# Fitting a nanobody to the helical face of a bacterial carrier domain

A patch of methionine, leucine and phenylalanine bordered by carboxylates poses a double chemical problem: a binder has to cover the nonpolar surface without stripping water from charges it cannot satisfy. Such was the largely helical site on this target, a bacterial carrier domain-containing protein.

Target sequence: MTNFEKIALLEEMMELGEGSLSEETVLADIEEWDSMAALSLIFLMSENFGKELKGPQIRKLKTIKDIIDIMV

Starting nanobody (VHH): EVQLVESGGGLVQPGGSLRLSCAASDYTFSIRIFGWYRQAPGKGREFVAAITSSGKTYYADSVKGRFTISRDNSKNTVYLQMNSLRAEDTAVYYCAALPYFSKWKWYWGQGTQVTVSS

Here is the predicted structure of the unmutated complex.
Amino acid sequence: MTNFEKIALLEEMMELGEGSLSEETVLADIEEWDSMAALSLIFLMSENFGKELKGPQIRKLKTIKDIIDIMV
Amino acid sequence: EVQLVESGGGLVQPGGSLRLSCAASDYTFSIRIFGWYRQAPGKGREFVAAITSSGKTYYADSVKGRFTISRDNSKNTVYLQMNSLRAEDTAVYYCAALPYFSKWKWYWGQGTQVTVSS
Repeated sequence: MTNFEKIALLEEMMELGEGSLSEETVLADIEEWDSMAALSLIFLMSENFGKELKGPQIRKLKTIKDIIDIMV
Repeated sequence: EVQLVESGGGLVQPGGSLRLSCAASDYTFSIRIFGWYRQAPGKGREFVAAITSSGKTYYADSVKGRFTISRDNSKNTVYLQMNSLRAEDTAVYYCAALPYFSKWKWYWGQGTQVTVSS
């Protein structure tokens, strides 16, 4: 999966418009990034990448790049 | 549409226990993730706990070790066992659910009041 496709999944998950996110985007600056989005990310990672995120891993995420780097 | 109905709230003394329940009204859908949130007077809504369809659990640090989330998939119901309650746990508790058929739309209950007072 390309980084473009990964970003598109995150935009869809948070109901953001196409092109709203970049790798440099800081999660704290995204209004839609809240605890609900974090729970949705847990599901996204399990369904698409077979990974079960843990609470401490989620708390370490700071940018979209940090998320893309684990979407493998 | 999914309707969520919470129950089990009430008035309890510090150190006491309550068990909250939240049932989805329509059993024809699987729920991917159940969550519990709470809102104290004058504060924003905050995360309490969540449980996935596989049984993986997540807790806010403030409740870890005191609260236990569980689910019964055959009844599309989530539970929150709250032990060692403190005054700061006083809030309206909301159930949240992400159904299997929904892409990313979360559904919310109407809330149940929990009051911890001596």

Every structure here, like every gain or loss in binding, was a computational estimate rather than a measurement. Numbering is sequential along each chain and follows no antibody scheme. A script chose the mutations, and each variant was made from and compared with the incumbent, the best design so far.

At the start, the nanobody's R32 lay against target F43, while its I33, F47 and A50 gathered around target L39. In CDR3, W104 spanned target E12, M13, S40, F43 and L44, and W106 covered target M36 and L39.

## CDR2 and CDR3 around target L39

When introduced into this binder, Y58V and S102G improved predicted binding. In CDR2, Y58 had rested on target I42 and K54 and hydrogen-bonded to the backbone of target L53. The smaller valine met target L39 instead, a natural aliphatic pairing, while binder K56 took over the I42 and L53 contacts. Position 102 in CDR3 made no lasting contact either way, but nearby Y100 gained target F43, and binder K103 lost its salt bridge to target E12. Neither mutation could be credited alone, and both were carried forward.

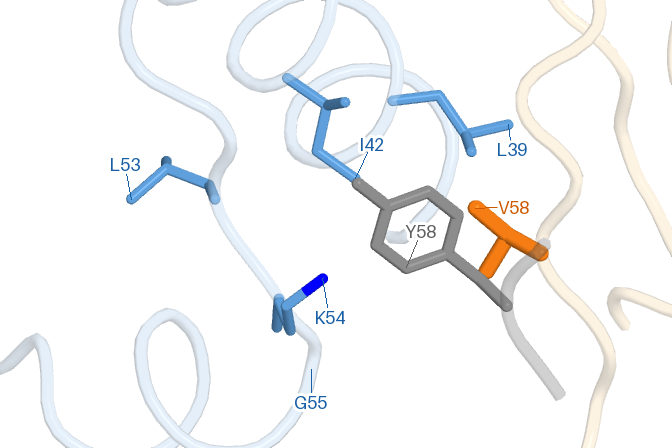
Y58V beside target L39, I42, L53 and K54, with the old side chain in gray, the new one in orange and target residues in blue. The close-ups each come from a single predicted structure, whose polar contacts are dashed; the description keeps to bonds found in a majority of the models.

The predicted consequence of A50W, V58F and W106L for complex formation was a large loss. The variant could not be placed reliably on the target, so there were no new contacts to read. All three original residues had touched target L39, and two added aromatic rings in CDR2 may have crowded it.

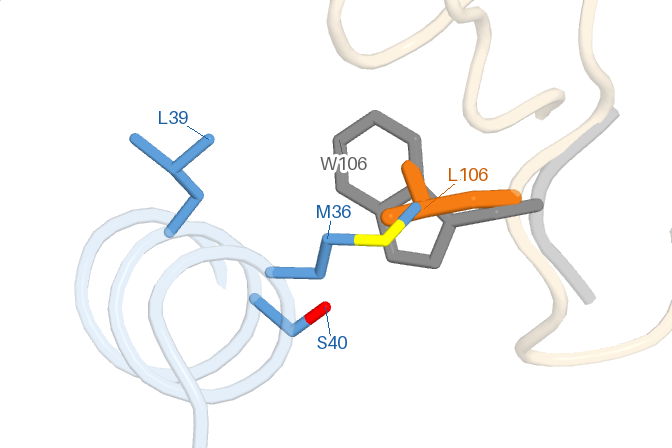
W106L with target M36, L39 and S40, the variant overlaid on the incumbent's pose.

Following K56V and W106I, modelled binding was enhanced. In CDR2, K56 gave up target I42, a salt bridge to target E52 and its backbone hydrogen bond, and valine replaced none of them. Isoleucine at 106 kept target M36 but lost target L39 and the indole's hydrogen bond to target S40. The nanobody shifted, however, so that its R32 formed a salt bridge with target E47 and its I33 reached target M36 and S40. The closer CDR1 fit plausibly outweighed the losses, and this became the incumbent.

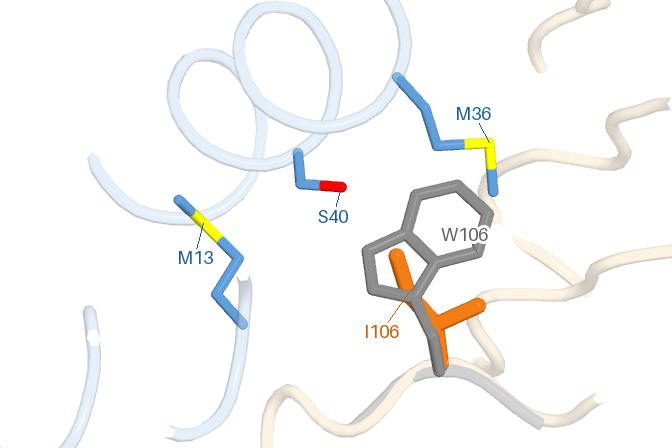
W106I with target M13, M36 and S40, the old binder overlaid on the new pose.

## The loops around target F43 and E47

Introduced together, G35S, T52S and Y100Q severely impaired predicted binding, leaving no dependable pose. Binder T52 in CDR2 had lain against target L39 and F43, Y100 against target F43 and E47, and G35 in CDR1 had grazed target M36. Removing a methyl group and an aromatic ring probably thinned the nonpolar cover over F43.

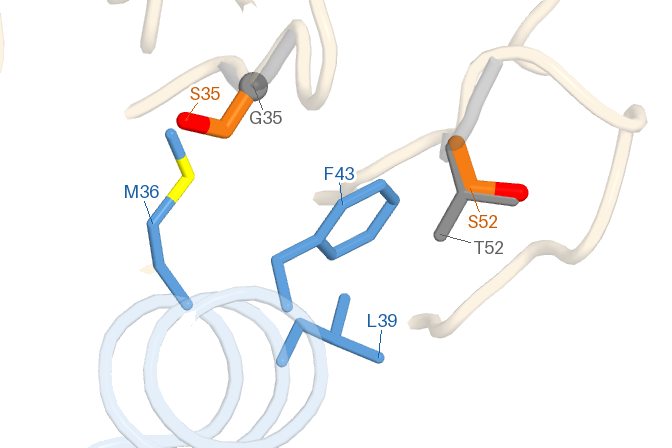
T52S and G35S near target M36, L39 and F43, superposed on the incumbent's pose.

For T52N, K103Q and I106W, the computed result was a loss. Asparagine at 52 kept target F43 and hydrogen-bonded to target E47, but left target L39. Lysine 103 had leaned on target E12, whereas glutamine only brushed target E15. Tryptophan recovered its old contacts, yet the binder moved, taking R32 off target F43 and I33 off target M36 and L39. The new hydrogen bonds apparently did not repay that packing.

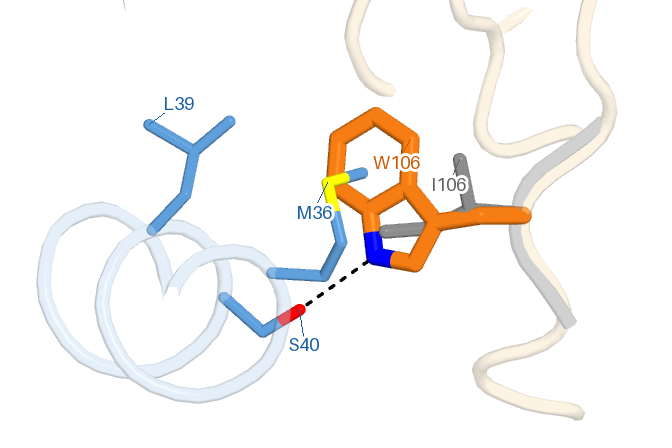
I106W with target M36, L39 and S40, the old binder superposed on the new pose.

After R32L, T52K and Y100S, predicted binding was sharply reduced, and no credible complex emerged. Leucine could not reproduce the arginine's salt bridge to target E47, serine lacked the ring that had covered target F43, and lysine brought a charge to a position facing nonpolar target L39. Any of these could have been responsible.

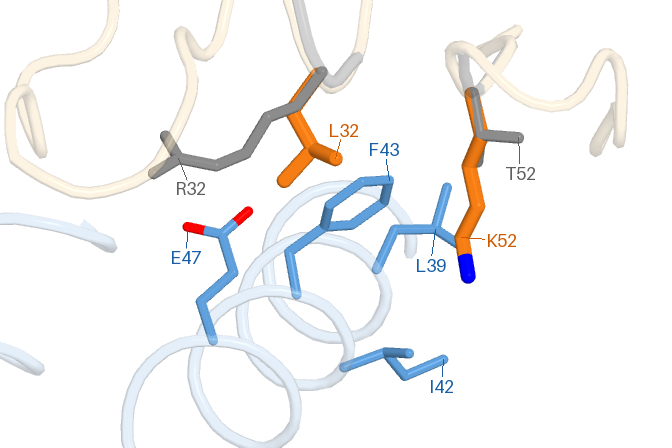
T52K and R32L near target L39, I42, F43 and E47, placed in the incumbent's pose.

In this binder, T52L, A96I and Y100F greatly weakened computed binding, again without a trustworthy pose. A96 in CDR3 had only skimmed target M36, and there may have been little room for larger side chains there or between position 52 and target L39 and F43. Phenylalanine also removed the hydroxyl from a residue adjoining target E47. Added hydrophobicity was evidently not sufficient.

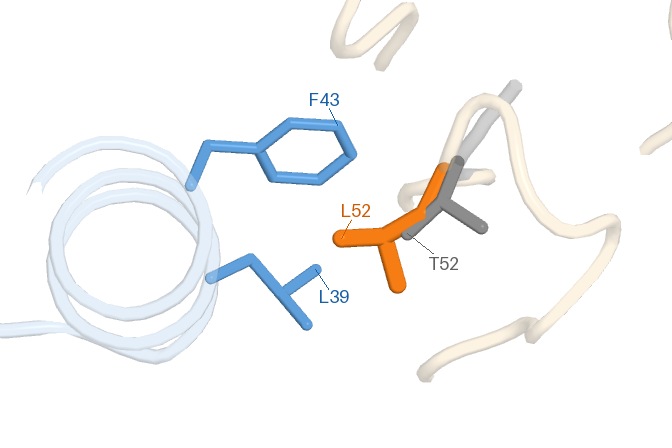
T52L beside target L39 and F43, overlaid on the incumbent's pose.

The modelled consequence of K103Q with I106W was a loss. Glutamine again exchanged target E12 for a glancing contact with target E15, and tryptophan regained target L39 and S40. The nanobody slid toward its earlier arrangement, with its F47 and A50 back on target L39, at the cost of the R32 salt bridge and the hold of I33 on target M36 and S40. This suggested that the indole favored a competing orientation.

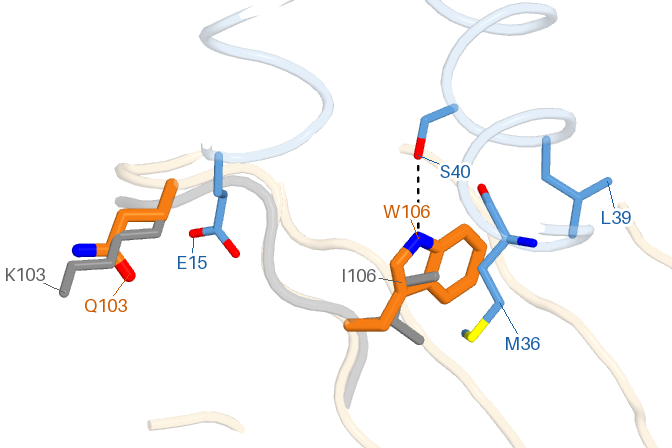
I106W and K103Q with target E15, M36, L39 and S40, the old binder set onto the new pose.

Following I33V, A96T and Y100H, predicted binding fell steeply, and the pose was undetermined. Binder I33 had sat among target M36, L39, S40 and F43, where even one missing carbon might leave a gap. Threonine near target M36 and histidine against target F43 would also have added polarity, so the cause remained ambiguous.

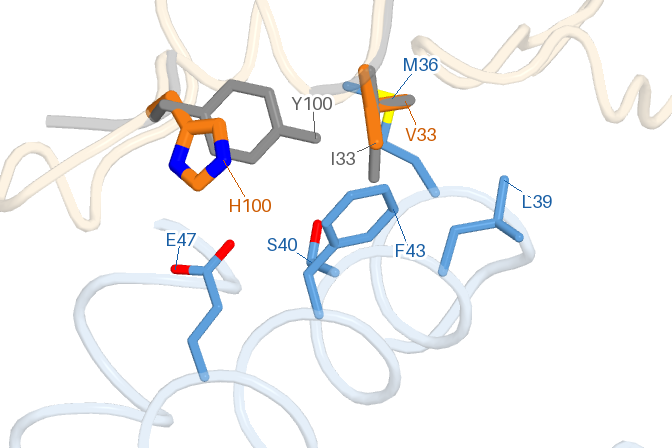
I33V and Y100H with target M36, L39, S40, F43 and E47, placed in the incumbent's pose.

When introduced as a pair, T52N and K103Q strongly impaired modelled binding, and no reliable complex was found. Asparagine lacks the threonine methyl that probably suited target L39 and F43, and glutamine removed a positive charge beside target E12. The same pair had cost less alongside I106W, perhaps because the tryptophan supported an orientation that accommodated asparagine.

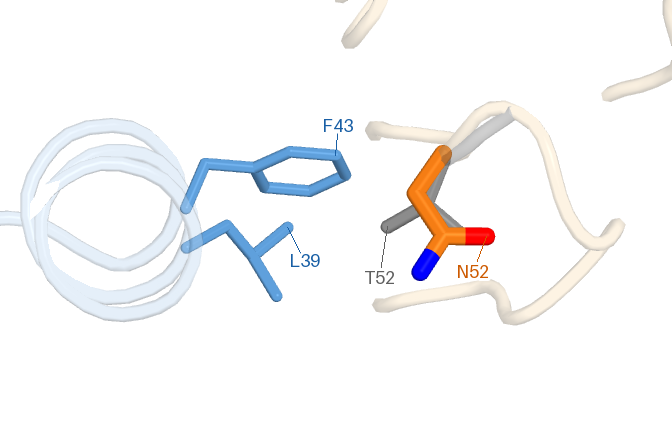
T52N beside target L39 and F43, superposed on the incumbent's pose.

For T52N with I106W, the predicted effect on complex formation was a loss. Binder N52 again traded target L39 for a hydrogen bond to target E47, W106 returned to target L39 and S40, and R32 and I33 lost packing as the nanobody shifted. With K103 intact, this rearrangement clearly did not require K103Q.

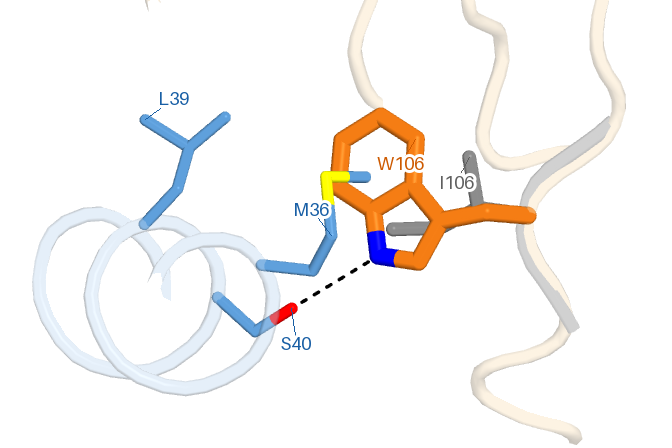
I106W against target M36, L39 and S40, the old binder aligned to the new pose.

## CDR3 and the acidic rim

Following F29S, L98V and K103Q, predicted binding was greatly enhanced. Position 29 in CDR1 had no persistent target contact before or after. In CDR3, L98 had pressed on target S40, whereas valine only grazed target M36 and S40, and Q103 kept just a faint touch on target E12. Binder I106 meanwhile moved from target M36 to target E15. These contacts did not explain so large a gain, and K103Q had also appeared in poorer variants. All three mutations passed into the new incumbent.

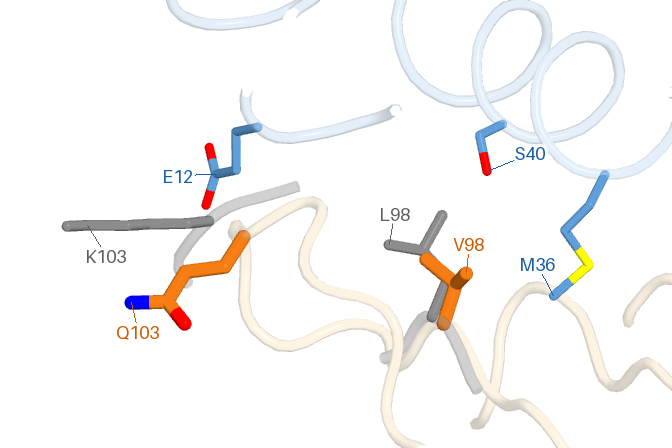
L98V and K103Q with target E12, M36 and S40.

Placed in this background, Y100G and I106W badly impaired computed binding. Glycine surrendered the tyrosine's contacts with target F43 and E47, while tryptophan at 106 left target E15 for M36 and L39. The binder shifted, breaking its R32 salt bridge and a hydrogen bond from framework Y37 to target D34. Both the missing ring and the movement could have contributed.

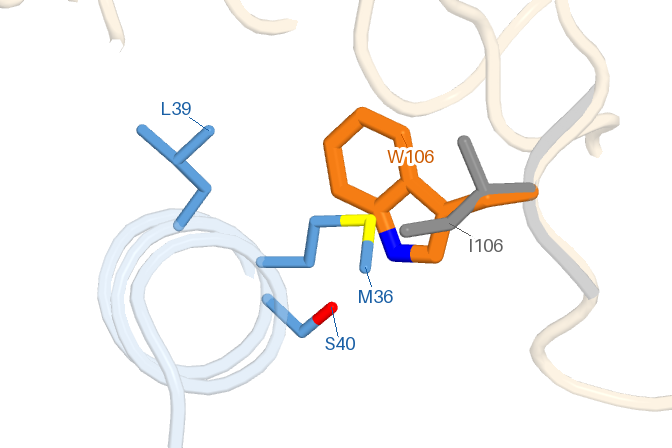
I106W near target M36, L39 and S40, the old binder overlaid on the new pose.

The predicted consequence of F101G and I106W was a large loss. Neither residue at 101 steadily engaged the target, although glycine may have loosened CDR3. Tryptophan again settled on target M36 and L39, and the accompanying shift separated binder R32 from target E47 and binder I33 from target M36 and S40. Keeping Y100 was therefore not enough to hold the orientation.

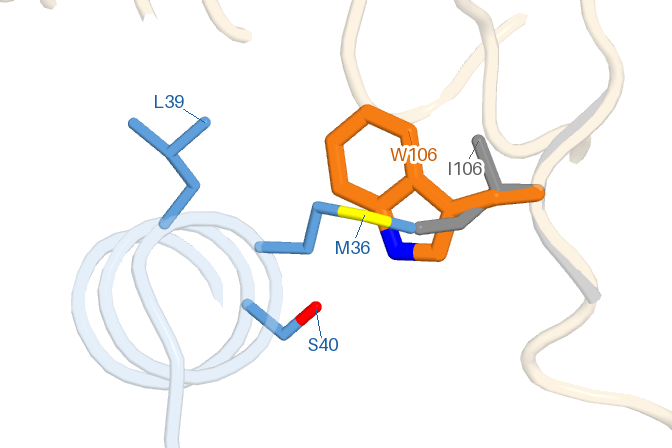
I106W and target M36, L39 and S40, with the old binder fitted to the new pose.

After T52N and I106W were applied to this incumbent, modelled binding was much reduced. N52 touched only target F43, this time without a hydrogen bond. W106 covered target M36 and L39 and bonded to target S40, but binder A50 moved onto target L39 and F43 as R32 and I33 lost packing there. Alanine seemed a poor substitute for those CDR1 side chains.

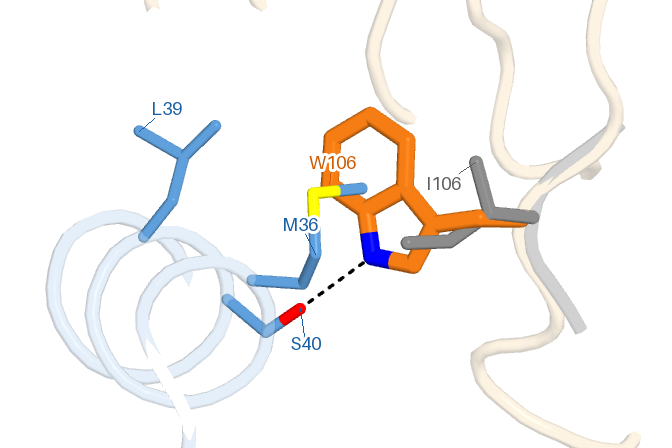
I106W beside target M36, L39 and S40, the old binder shown in the new pose.

## The margins of the hydrophobic patch

When introduced into the incumbent, V58Y and Q103M severely impaired predicted binding and left the pose unresolved. V58 had fitted against target L39, and the tyrosine accommodated in the starting design may have been too bulky once the binder had shifted. Methionine also put a nonpolar side chain near target E12.

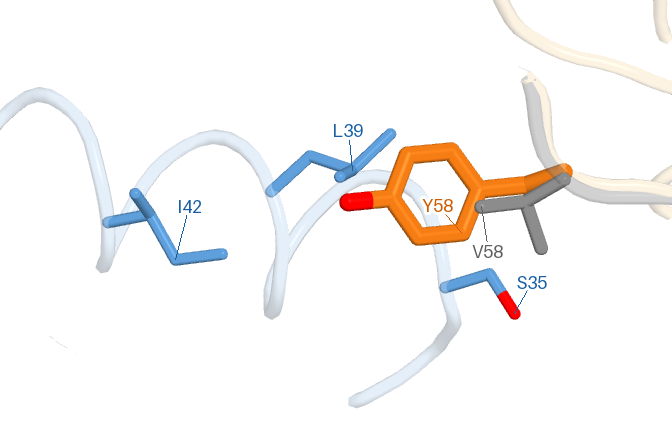
V58Y with target S35, L39 and I42, overlaid on the incumbent's pose.

For Y100G, Q103R and I106W, the computed outcome was a large loss. Arginine might have paired with the acidic rim, but it found no steady partner and lost even the light contact with target E12. Glycine gave up target F43 and E47, and tryptophan returned to target M36 and L39. The binder shifted as before, sacrificing the R32 salt bridge and part of the I33 packing.

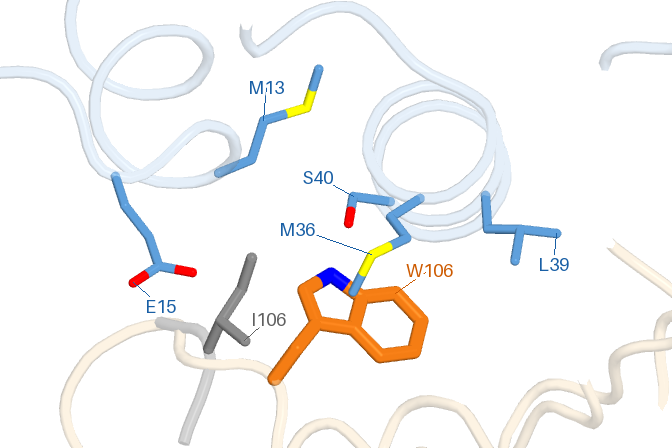
I106W among target M13, E15, M36, L39 and S40.

Following R32K and S53A, predicted binding was sharply reduced, with no convincing pose. Lysine kept the charge but lacked the flat guanidinium group, which can lie against a ring such as target F43 while pairing with target E47. Binder S53 in CDR2 had only brushed target F43, although its hydroxyl may have supported the loop, so the arginine's role remained an inference.

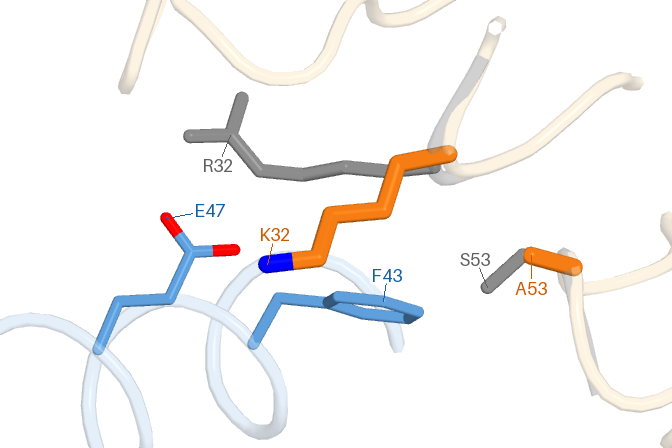
R32K and S53A near target F43 and E47, superposed on the incumbent's pose.

Introduced together, Y100W and I106M greatly impaired modelled binding. The larger ring at 100 kept target F43 but lost target E47, while methionine kept target E15 and added target M36. These modest changes hardly accounted for the size of the loss, though ring shape and methionine's flexibility may have mattered.

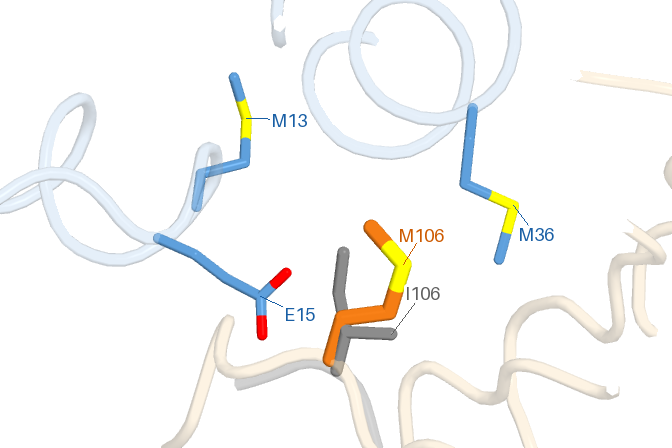
I106M with target M13, E15 and M36.

## The whole interface

The best design overall was the incumbent established by F29S, L98V and K103Q, which also carried Y58V, S102G, K56V and W106I. It was predicted to bind far better than the starting nanobody, through a confidently modelled interface.

Final sequence: EVQLVESGGGLVQPGGSLRLSCAASDYTSSIRIFGWYRQAPGKGREFVAAITSSGVTVYADSVKGRFTISRDNSKNTVYLQMNSLRAEDTAVYYCAAVPYFGQWKIYWGQGTQVTVSS

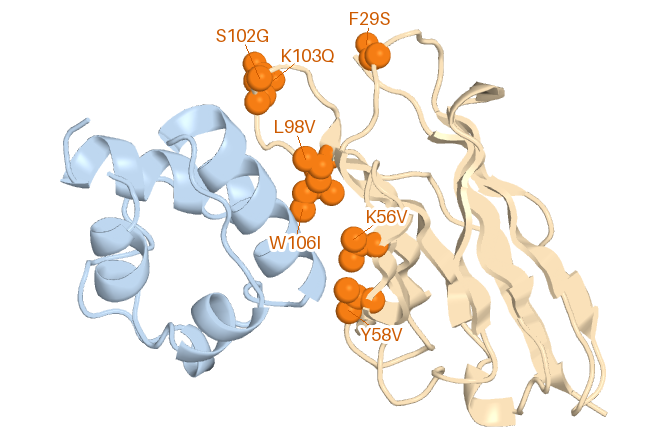
The final complex, with the target in pale blue, the binder in pale orange and side chains that differ from the start as orange spheres.

The predictions favored compact, branched side chains over the target's nonpolar center: I33 against target M36, L39, S40 and F43, T52 against target L39 and F43, and V58 against target L39. Where target F43 adjoined E47, they favored flat groups with polar ends, namely arginine at 32 and tyrosine at 100. Binder W104 bridged the patch and its acidic borders, while framework Y37 and W108 hydrogen-bonded to target D34 and E15, respectively, and framework F47 covered target S35 and M36. Those four aromatics were never varied.

At binder position 106 the predictions preferred isoleucine, since every return to tryptophan came with a shifted pose and lost CDR1 contacts, despite the indole's own richer packing. They also disfavored variants that added bulk at 50 or 58 or replaced R32, I33, T52 or Y100, even conservatively. Because the mutations came in groups, these preferences were inferred from combinations, but together they pointed to keeping CDR1 seated on the hydrophobic patch, with R32 paired to target E47.